Shaping a minibinder against a universal stress protein

The binder covers a patch of a universal stress protein from Desulfuromonadales, made up of the target's last strand, the helix before it, part of an earlier helix and nearby loops. The structures and outcomes described here are all predictions, with no binding experiment behind them.

Target sequence: MNARILIPVDDSETTEKAISGFLGNRTRFPDRITLLHVLEDKLSYRAIPEPQLASIRERAREAGYKFLEKFAERFREAGFNPELRLEEGDPIAVIKKIDAEEEIFLLVMARHEGGGEVSDILFGSITNAAMHKVNCPMLLF

Starting binder, 68 residues: DEEIEIDEEEAEEYIERFVKKLAELVDDLVDDEEEDEDAEIRFLKIGGQRFAIMPFDDDMVLVVKEPE

Predicted structure:
Amino acid sequence: MNARILIPVDDSETTEKAISGFLGNRTRFPDRITLLHVLEDKLSYRAIPEPQLASIRERAREAGYKFLEKFAERFREAGFNPELRLEEGDPIAVIKKIDAEEEIFLLVMARHEGGGEVSDILFGSITNAAMHKVNCPMLLF
Amino acid sequence: DEEIEIDEEEAEEYIERFVKKLAELVDDLVDDEEEDEDAEIRFLKIGGQRFAIMPFDDDMVLVVKEPE
């Protein structure tokens, strides 16, 4: 009942693949899930002065919540009861911290980065990093 | 597919624990379990860590890291 199914989402085709696959299998999952979006600290942010950076981050947070709500609407239409979680930082570090503090029952991600290797068992760079650094079970689409 | 799953026989003693854990995970996620123990389970060793990888019917792959 308090099991956490964590689904990181971003603005990528691999996220869309994972979401579509997860929603297509909705009868296999409980209705409570957590949608996670991590606002990454991009290389372009390093050269931005503090006042301008604060404004950019505030706008990014606003866009992040709108982004999460877009996915939340799809999940609710499929019968889920999603919890929305917006975090900032490194995506893998965030997921690892969540697992250490709240214990992730199942981490849902995509198997491939877009346009990657075509072999049967290949993992994208972020998925591979999660496999090595997080100890929870993972479900890949 | 960096490290090969060549040791399927050696890993079968670990597989029973993994399969049981996988079955519990699936059981907790859906009302009725449709676990298929005939499903192909692959063991990969990547970066010195061992993973059990179990494809499900359609487009799902369950990955469980071997406990240390």

At the start, the binder's third strand pairs with the target's last strand through backbone hydrogen bonds, from binder V61 to target L140 and from binder V63 to target M138. Each variant is built on the best design so far, the incumbent, and compared with it. Replacements are always in the binder.

1. What does L44→R do in the first strand, where leucine only grazes target I121? The replacement is predicted to be tolerated, with no clear gain, so the starting design remains the incumbent. Arginine touches I121 just as lightly, and binder I46 and Q49 add contacts with target H132. So marginal a contact probably gains little from either side chain.

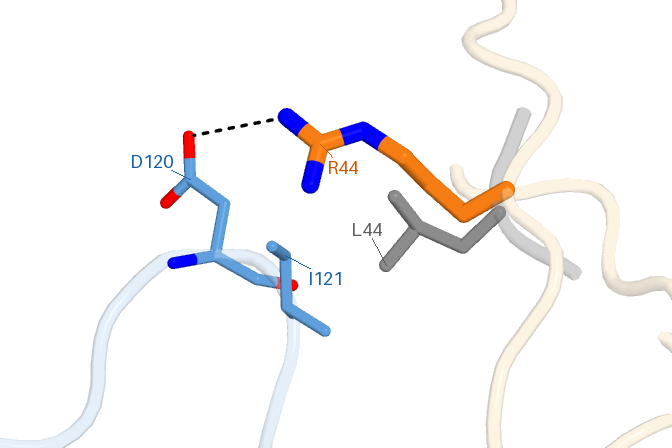
L44→R near target D120 and I121, with the old side chain in gray, the new one in orange and target residues in blue. Here and below, any dashes link polar atoms that lie close in one sampled model; the discussion ignores those that don't recur across predictions.

2. What about D36→I + L44→R, given that D36, in the second helix, has no lasting contact with the target and L44 only brushes target I121? Predicted binding is stronger, and both replacements are carried forward. R44 now rests against I121 and binder V63 reaches target F123, while I36 stays off the interface. Since L44→R alone made no clear difference, D36→I seems to matter, perhaps by steadying the binder's fold, though it may need R44 alongside it.

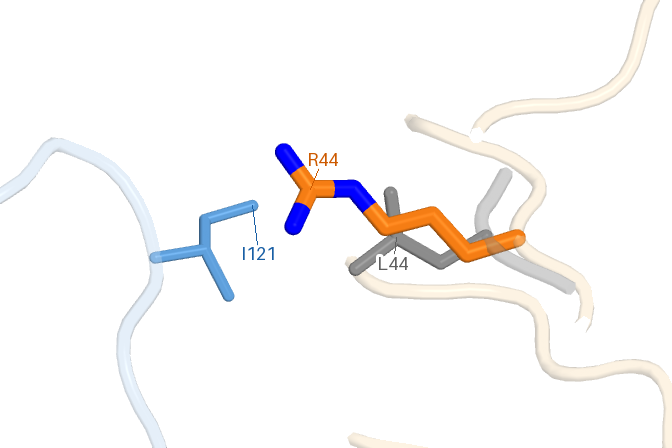
L44→R beside target I121.

3. How does A11→T + Q49→E fare, when A11 lies off the interface in the first helix and Q49, in the second strand, lightly touches target M131 and H132? The calculation sees little difference, and the incumbent stays. E49 forms a hydrogen bond to H132, and T11 remains away from the target. That bond may be worth little because water competes for the same polar groups.

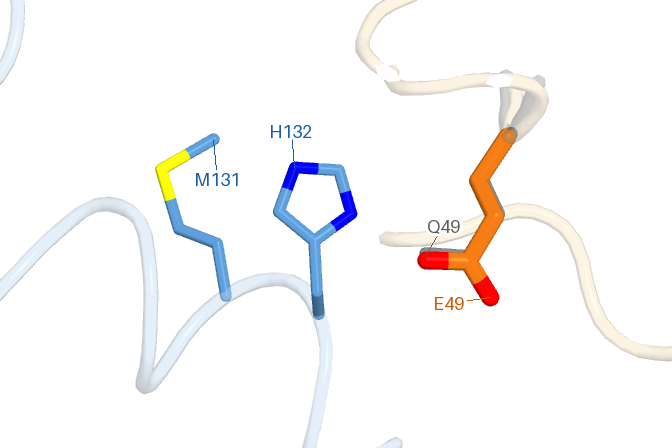
Q49→E with target M131 and H132.

4. Does L22→Y change anything, at a first-helix position with no regular target contact? The predicted effect is positive, and this variant becomes the incumbent. Y22 lies against target P137, which binder K21 no longer touches, and binder K65 gains contact with target H132. Aromatic rings stack well on proline, so tyrosine's longer reach is a plausible explanation.

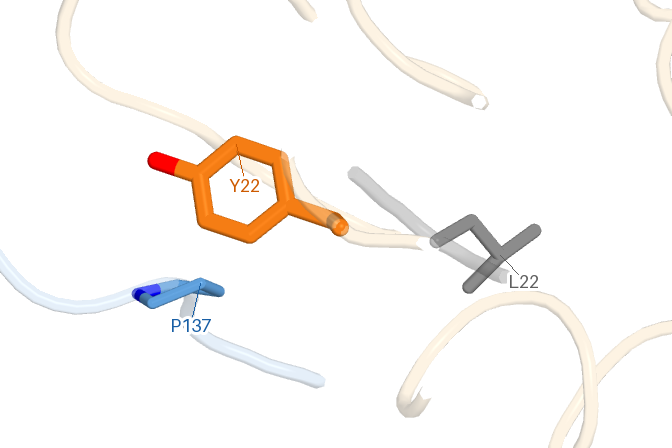
L22→Y and target P137, with the old binder laid onto the new pose.

5. What follows from M60→L + V61→K in the third strand? M60 sits among target N25, R28, L139 and F141, while V61 touches target R111 and bonds to the L140 backbone. The pair is predicted to be severely damaging and is dropped. No reliable bound arrangement emerges. Leucine may lack methionine's reach and flexibility, or lysine may be repelled by R111, but the two effects cannot be separated.

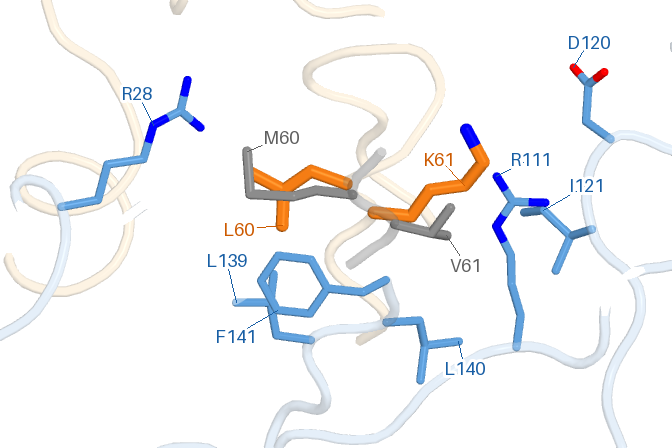
M60→L + V61→K with target R28, R111, D120, I121, L139, L140 and F141.

6. Does P55→L matter, given that this second-strand proline has no consistent hold on the target? Predicted binding is essentially unchanged, so proline stays. L55 meets target E117 and V118, and binder E40 and R42 also reach V118, but R42 loses its salt bridge to target D120. The gains and the loss along this target loop may cancel.

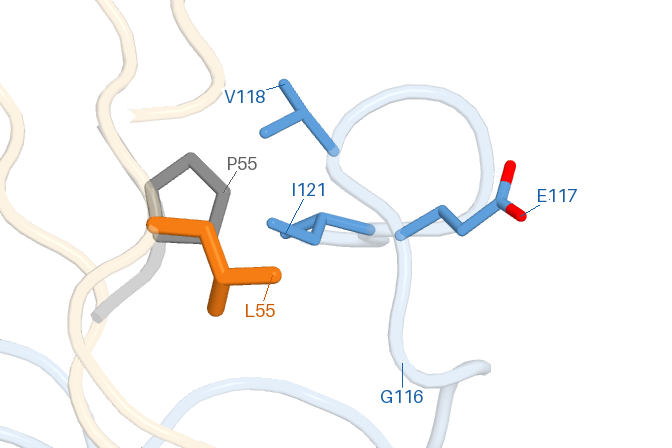
P55→L with target G116, E117, V118 and I121.

7. What happens with D59→A + L62→Y, where loop residue D59 hydrogen-bonds to target N25 and third-strand L62 skims target L106, P137, M138 and L139? The variant is expected to be a much weaker binder and is set aside. Y62 presses more closely on those same residues, but A59 cannot make the N25 bond and only brushes target R111, L140 and F141. Binder L25 loses target P137, while binder R42 gains a bond to the target S119 backbone. The missing N25 bond, crowding by tyrosine, or both could be responsible.

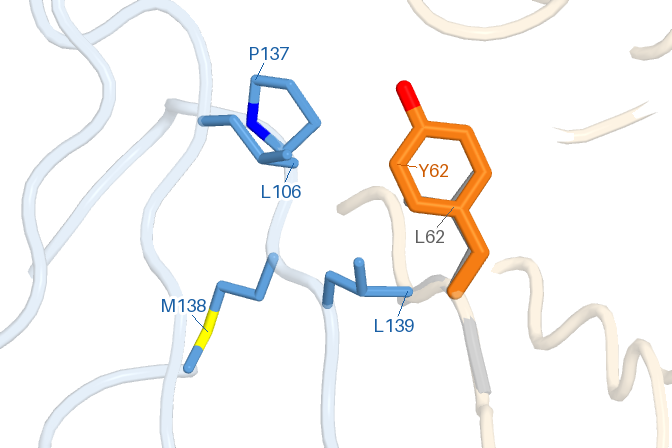
L62→Y with target L106, P137, M138 and L139.

8. How does the third strand respond to V61→Y + K65→N? V61 contacts target R111 and the L140 backbone, while K65 lies against target H132 and bonds to the backbone of M131, H132 and V134. The calculation disfavors the pair, and the incumbent is kept. Y61 preserves valine's contacts and adds target I121, whereas N65 barely reaches target M131, V134 and N135. Asparagine is probably too short to cap the end of the target helix as lysine does, although tyrosine could share the blame.

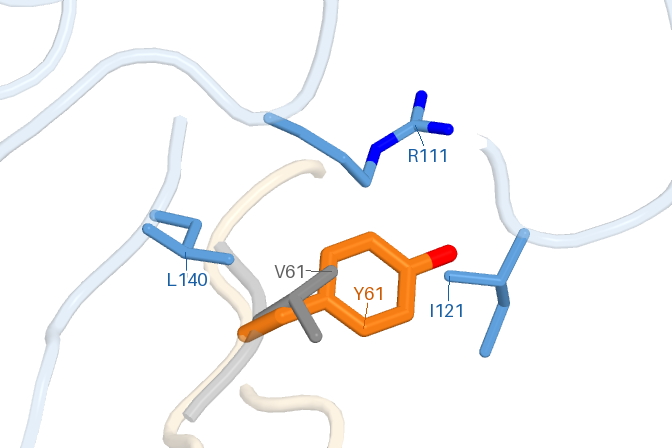
V61→Y with target R111, I121 and L140.

9. What comes of L29→F, in a loop where leucine touches target F29 and L139 and makes a backbone hydrogen bond with target R28? The predicted effect is negative, so leucine remains. Phenylalanine keeps those contacts and also leans on R28, while binder K65 loses its packing against target H132. The local contacts do not explain the decline, though the larger ring might shift the binder slightly.

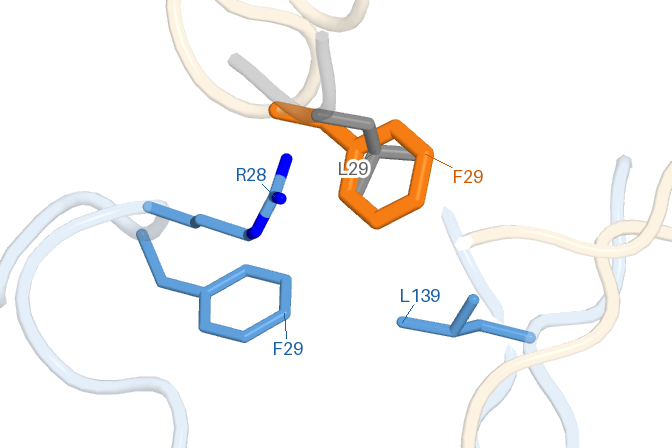
L29→F with target R28, F29 and L139.

10. What is the effect of E24→D, shortening a first-helix side chain that forms a salt bridge with target R4 and touches target F105? It is predicted to be tolerated but brings no advantage, and is not kept. D24 retains the F105 contact and loses the salt bridge, which suggests that this charge pair contributes little.

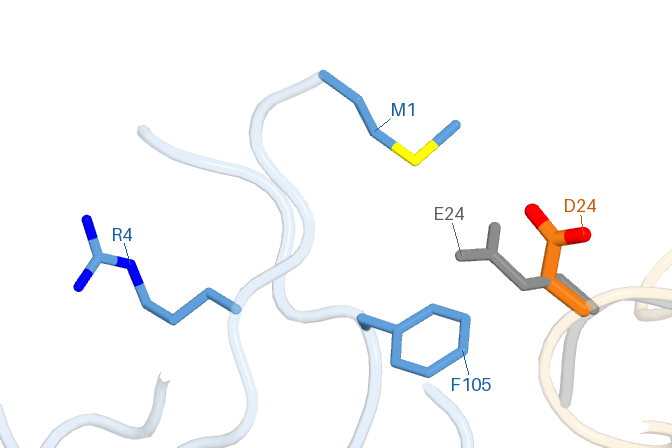
E24→D with target M1, R4 and F105.

11. And what of L25→V next door, where leucine nestles against target F105, L106 and P137? Predicted binding is weaker, and the incumbent stands. Valine reaches only F105, and binder E24 loses its own contact with that ring. Valine is likely too short to span this hydrophobic patch, and it is also less suited to a helix.

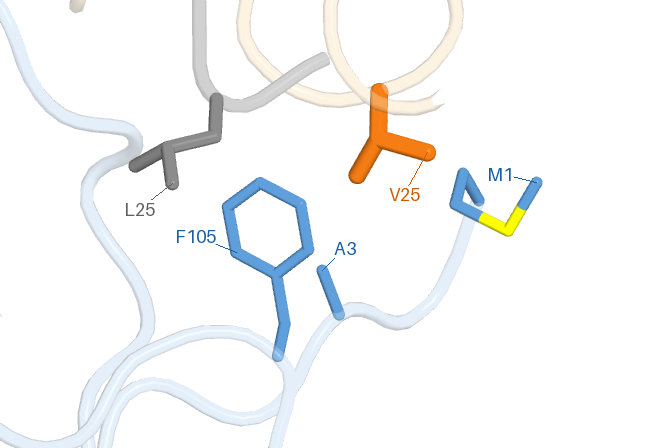
L25→V with target M1, A3 and F105, the old binder laid onto the new pose.

12. How does F51→I play out in the second strand, where the ring covers target M131 and H132? The predicted effect is strongly negative, so phenylalanine stays. Isoleucine holds M131 but lets go of H132. Binder K65 gains target N135, but binder E24, L25 and R42 lose contacts with target F105, P137 and D120, respectively. The broad, flat ring may help seat the whole binder against the target helix.

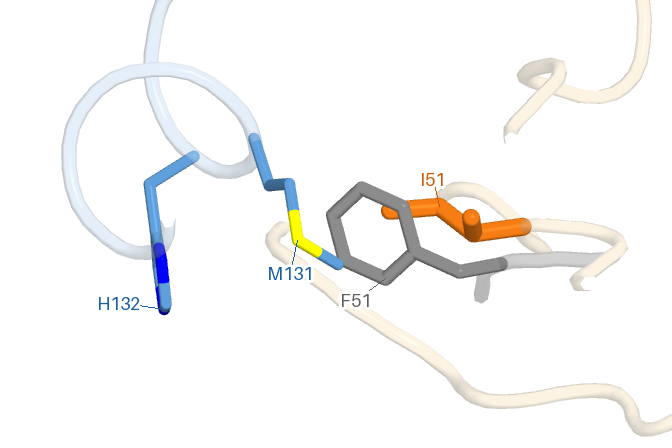
F51→I with target M131 and H132.

13. What results from L25→W + I46→L + I53→W + V63→M? L25 touches target F105, L106 and P137. In the strands, I46 meets target F123 and H132, I53 meets F123, and V63 contacts F123, M131 and L140 while bonding to the M138 backbone. The calculation heavily disfavors this variant, which is discarded. It yields no dependable complex. The added bulk may overfill the interface, and losing β-branched residues may weaken the strands, but no single replacement can be blamed.

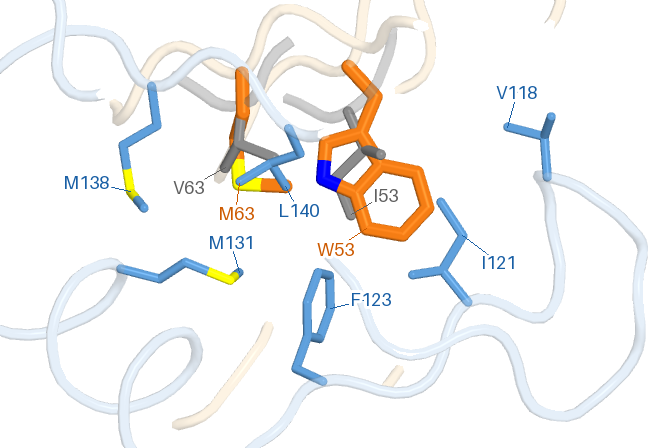
I53→W + V63→M with target V118, I121, F123, M131, M138 and L140.

14. Does I41→V make a difference, in a loop position with no persistent target contact? It is predicted to be advantageous and joins the incumbent. V41 also stays clear of the target. Binder R42 trades its salt bridge with target D120 for a bond to the S119 backbone, and binder K65 loses its bond to target M131. These shifts do not account for the gain, which may arise within the binder.

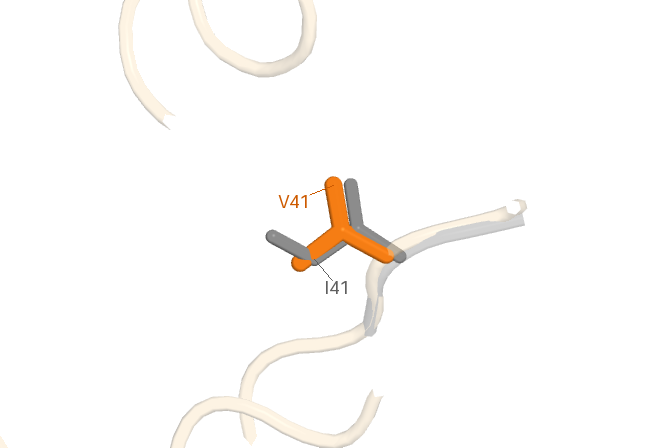
I41→V, with no target residue close enough to be drawn.

15. What does L25→Q + Q49→Y bring, with L25 set against target F105, L106 and P137, and Q49 against target H132? Predicted binding is far weaker, and neither replacement is kept. Q25 only grazes F105, and Y49 only grazes H132. Binder K65 regains its bond to target M131, but binder E24, R42 and I46 each lose an interaction. A polar residue probably suits the hydrophobic patch poorly, in keeping with the loss of coverage seen with valine, though Y49 may contribute.

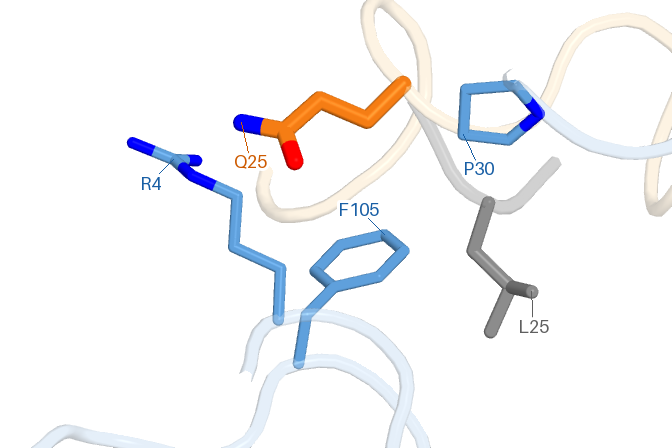
L25→Q with target R4, P30 and F105, the old binder laid onto the new pose.

16. How does V26→F + D32→M + G47→D + Q49→E turn out? Helix residues V26 and D32 make no stable target contact, while loop residue G47 brushes target H132 and Q49 rests on it. The variant is expected to be a stronger binder, and all four replacements are carried forward. M32 lies against target R28 and L139, D47 and E49 both touch H132, and F26 stays off the interface. Binder D28 gains a salt bridge to target R4, binder V30 takes over from L29 in bonding to the target R28 backbone, and binder K65 loses its bonds to target V134 and N135. Methionine's new nonpolar contact is a plausible contributor, but no replacement here is tested alone.

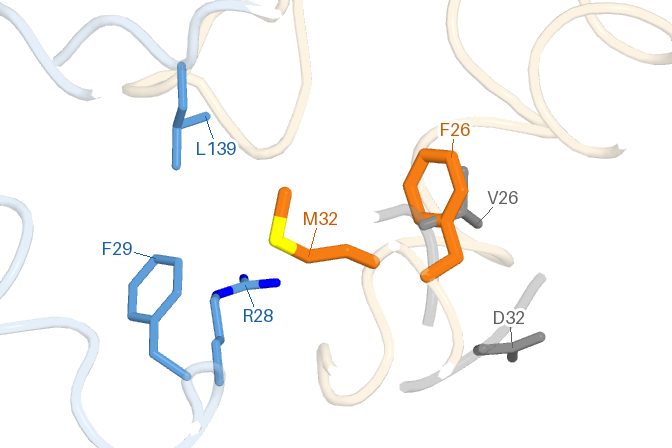
V26→F + D32→M with target R28, F29 and L139, the old binder laid onto the new pose.

17. What happens with R42→K + E66→M, when first-strand R42 is again paired with target D120 and loop residue E66 is off the interface? The pair is predicted to be highly damaging and is rejected. Neither new residue holds on to the target. Binder D28 loses its salt bridge to target R4, while binder K65 recovers its bond to target V134. Lysine may not match arginine's reach and spread of hydrogen bonds, but variants 6 and 14 lost the D120 bridge without predicted harm, so that loss alone is a doubtful explanation.

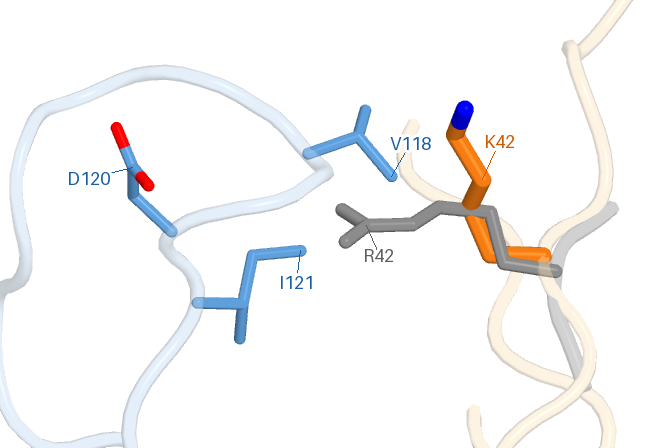
R42→K with target V118, D120 and I121.

The best design overall is variant 16, with a confidently modelled interface and predicted binding far stronger than at the start. It carries L22→Y + V26→F + D32→M + D36→I + I41→V + L44→R + G47→D + Q49→E.

Final binder: DEEIEIDEEEAEEYIERFVKKYAELFDDLVDMEEEIEDAEVRFRKIDGERFAIMPFDDDMVLVVKEPE

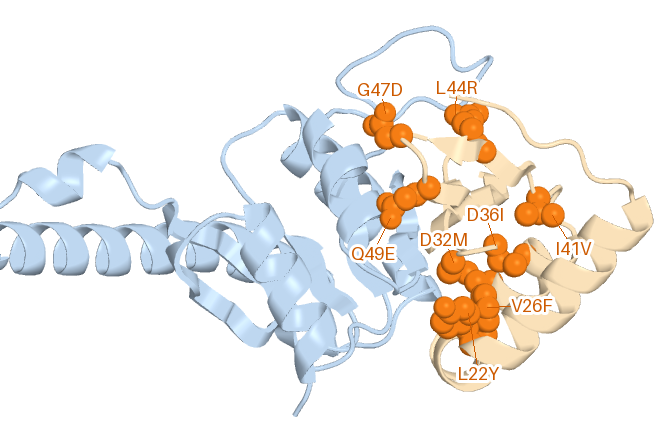
The whole final complex, with the target in pale blue, the binder in pale orange and side chains that differ from the start as orange spheres.

For this target, the predictions favor a binder strand paired with target M138 and L140 and flanked by closely fitted nonpolar side chains. The clearest preferences, from single replacements, are binder Y22 against target P137, binder L25 across target F105, L106 and P137, and an aromatic ring at binder F51 over target M131 and H132. At binder position 29, leucine is preferred to phenylalanine.

Combined replacements give weaker support for keeping flexible M60 and adding M32 near target R28 and L139, and for retaining compact I46, I53 and V63 around target F123. The same caution applies to binder D59 near target N25, binder R42 beside the target's D120 loop, and the long K65 at the end of the target helix. Acidic residues are accepted beside target H132, and positions off the interface, such as binder 36 and 41, can also matter.

The calculations argue against a shorter or polar side chain at binder position 25, losing the ring at 51, and enlarging several interface residues at once. They also caution against changes along the paired strand, since every variant that altered it is predicted to bind more weakly.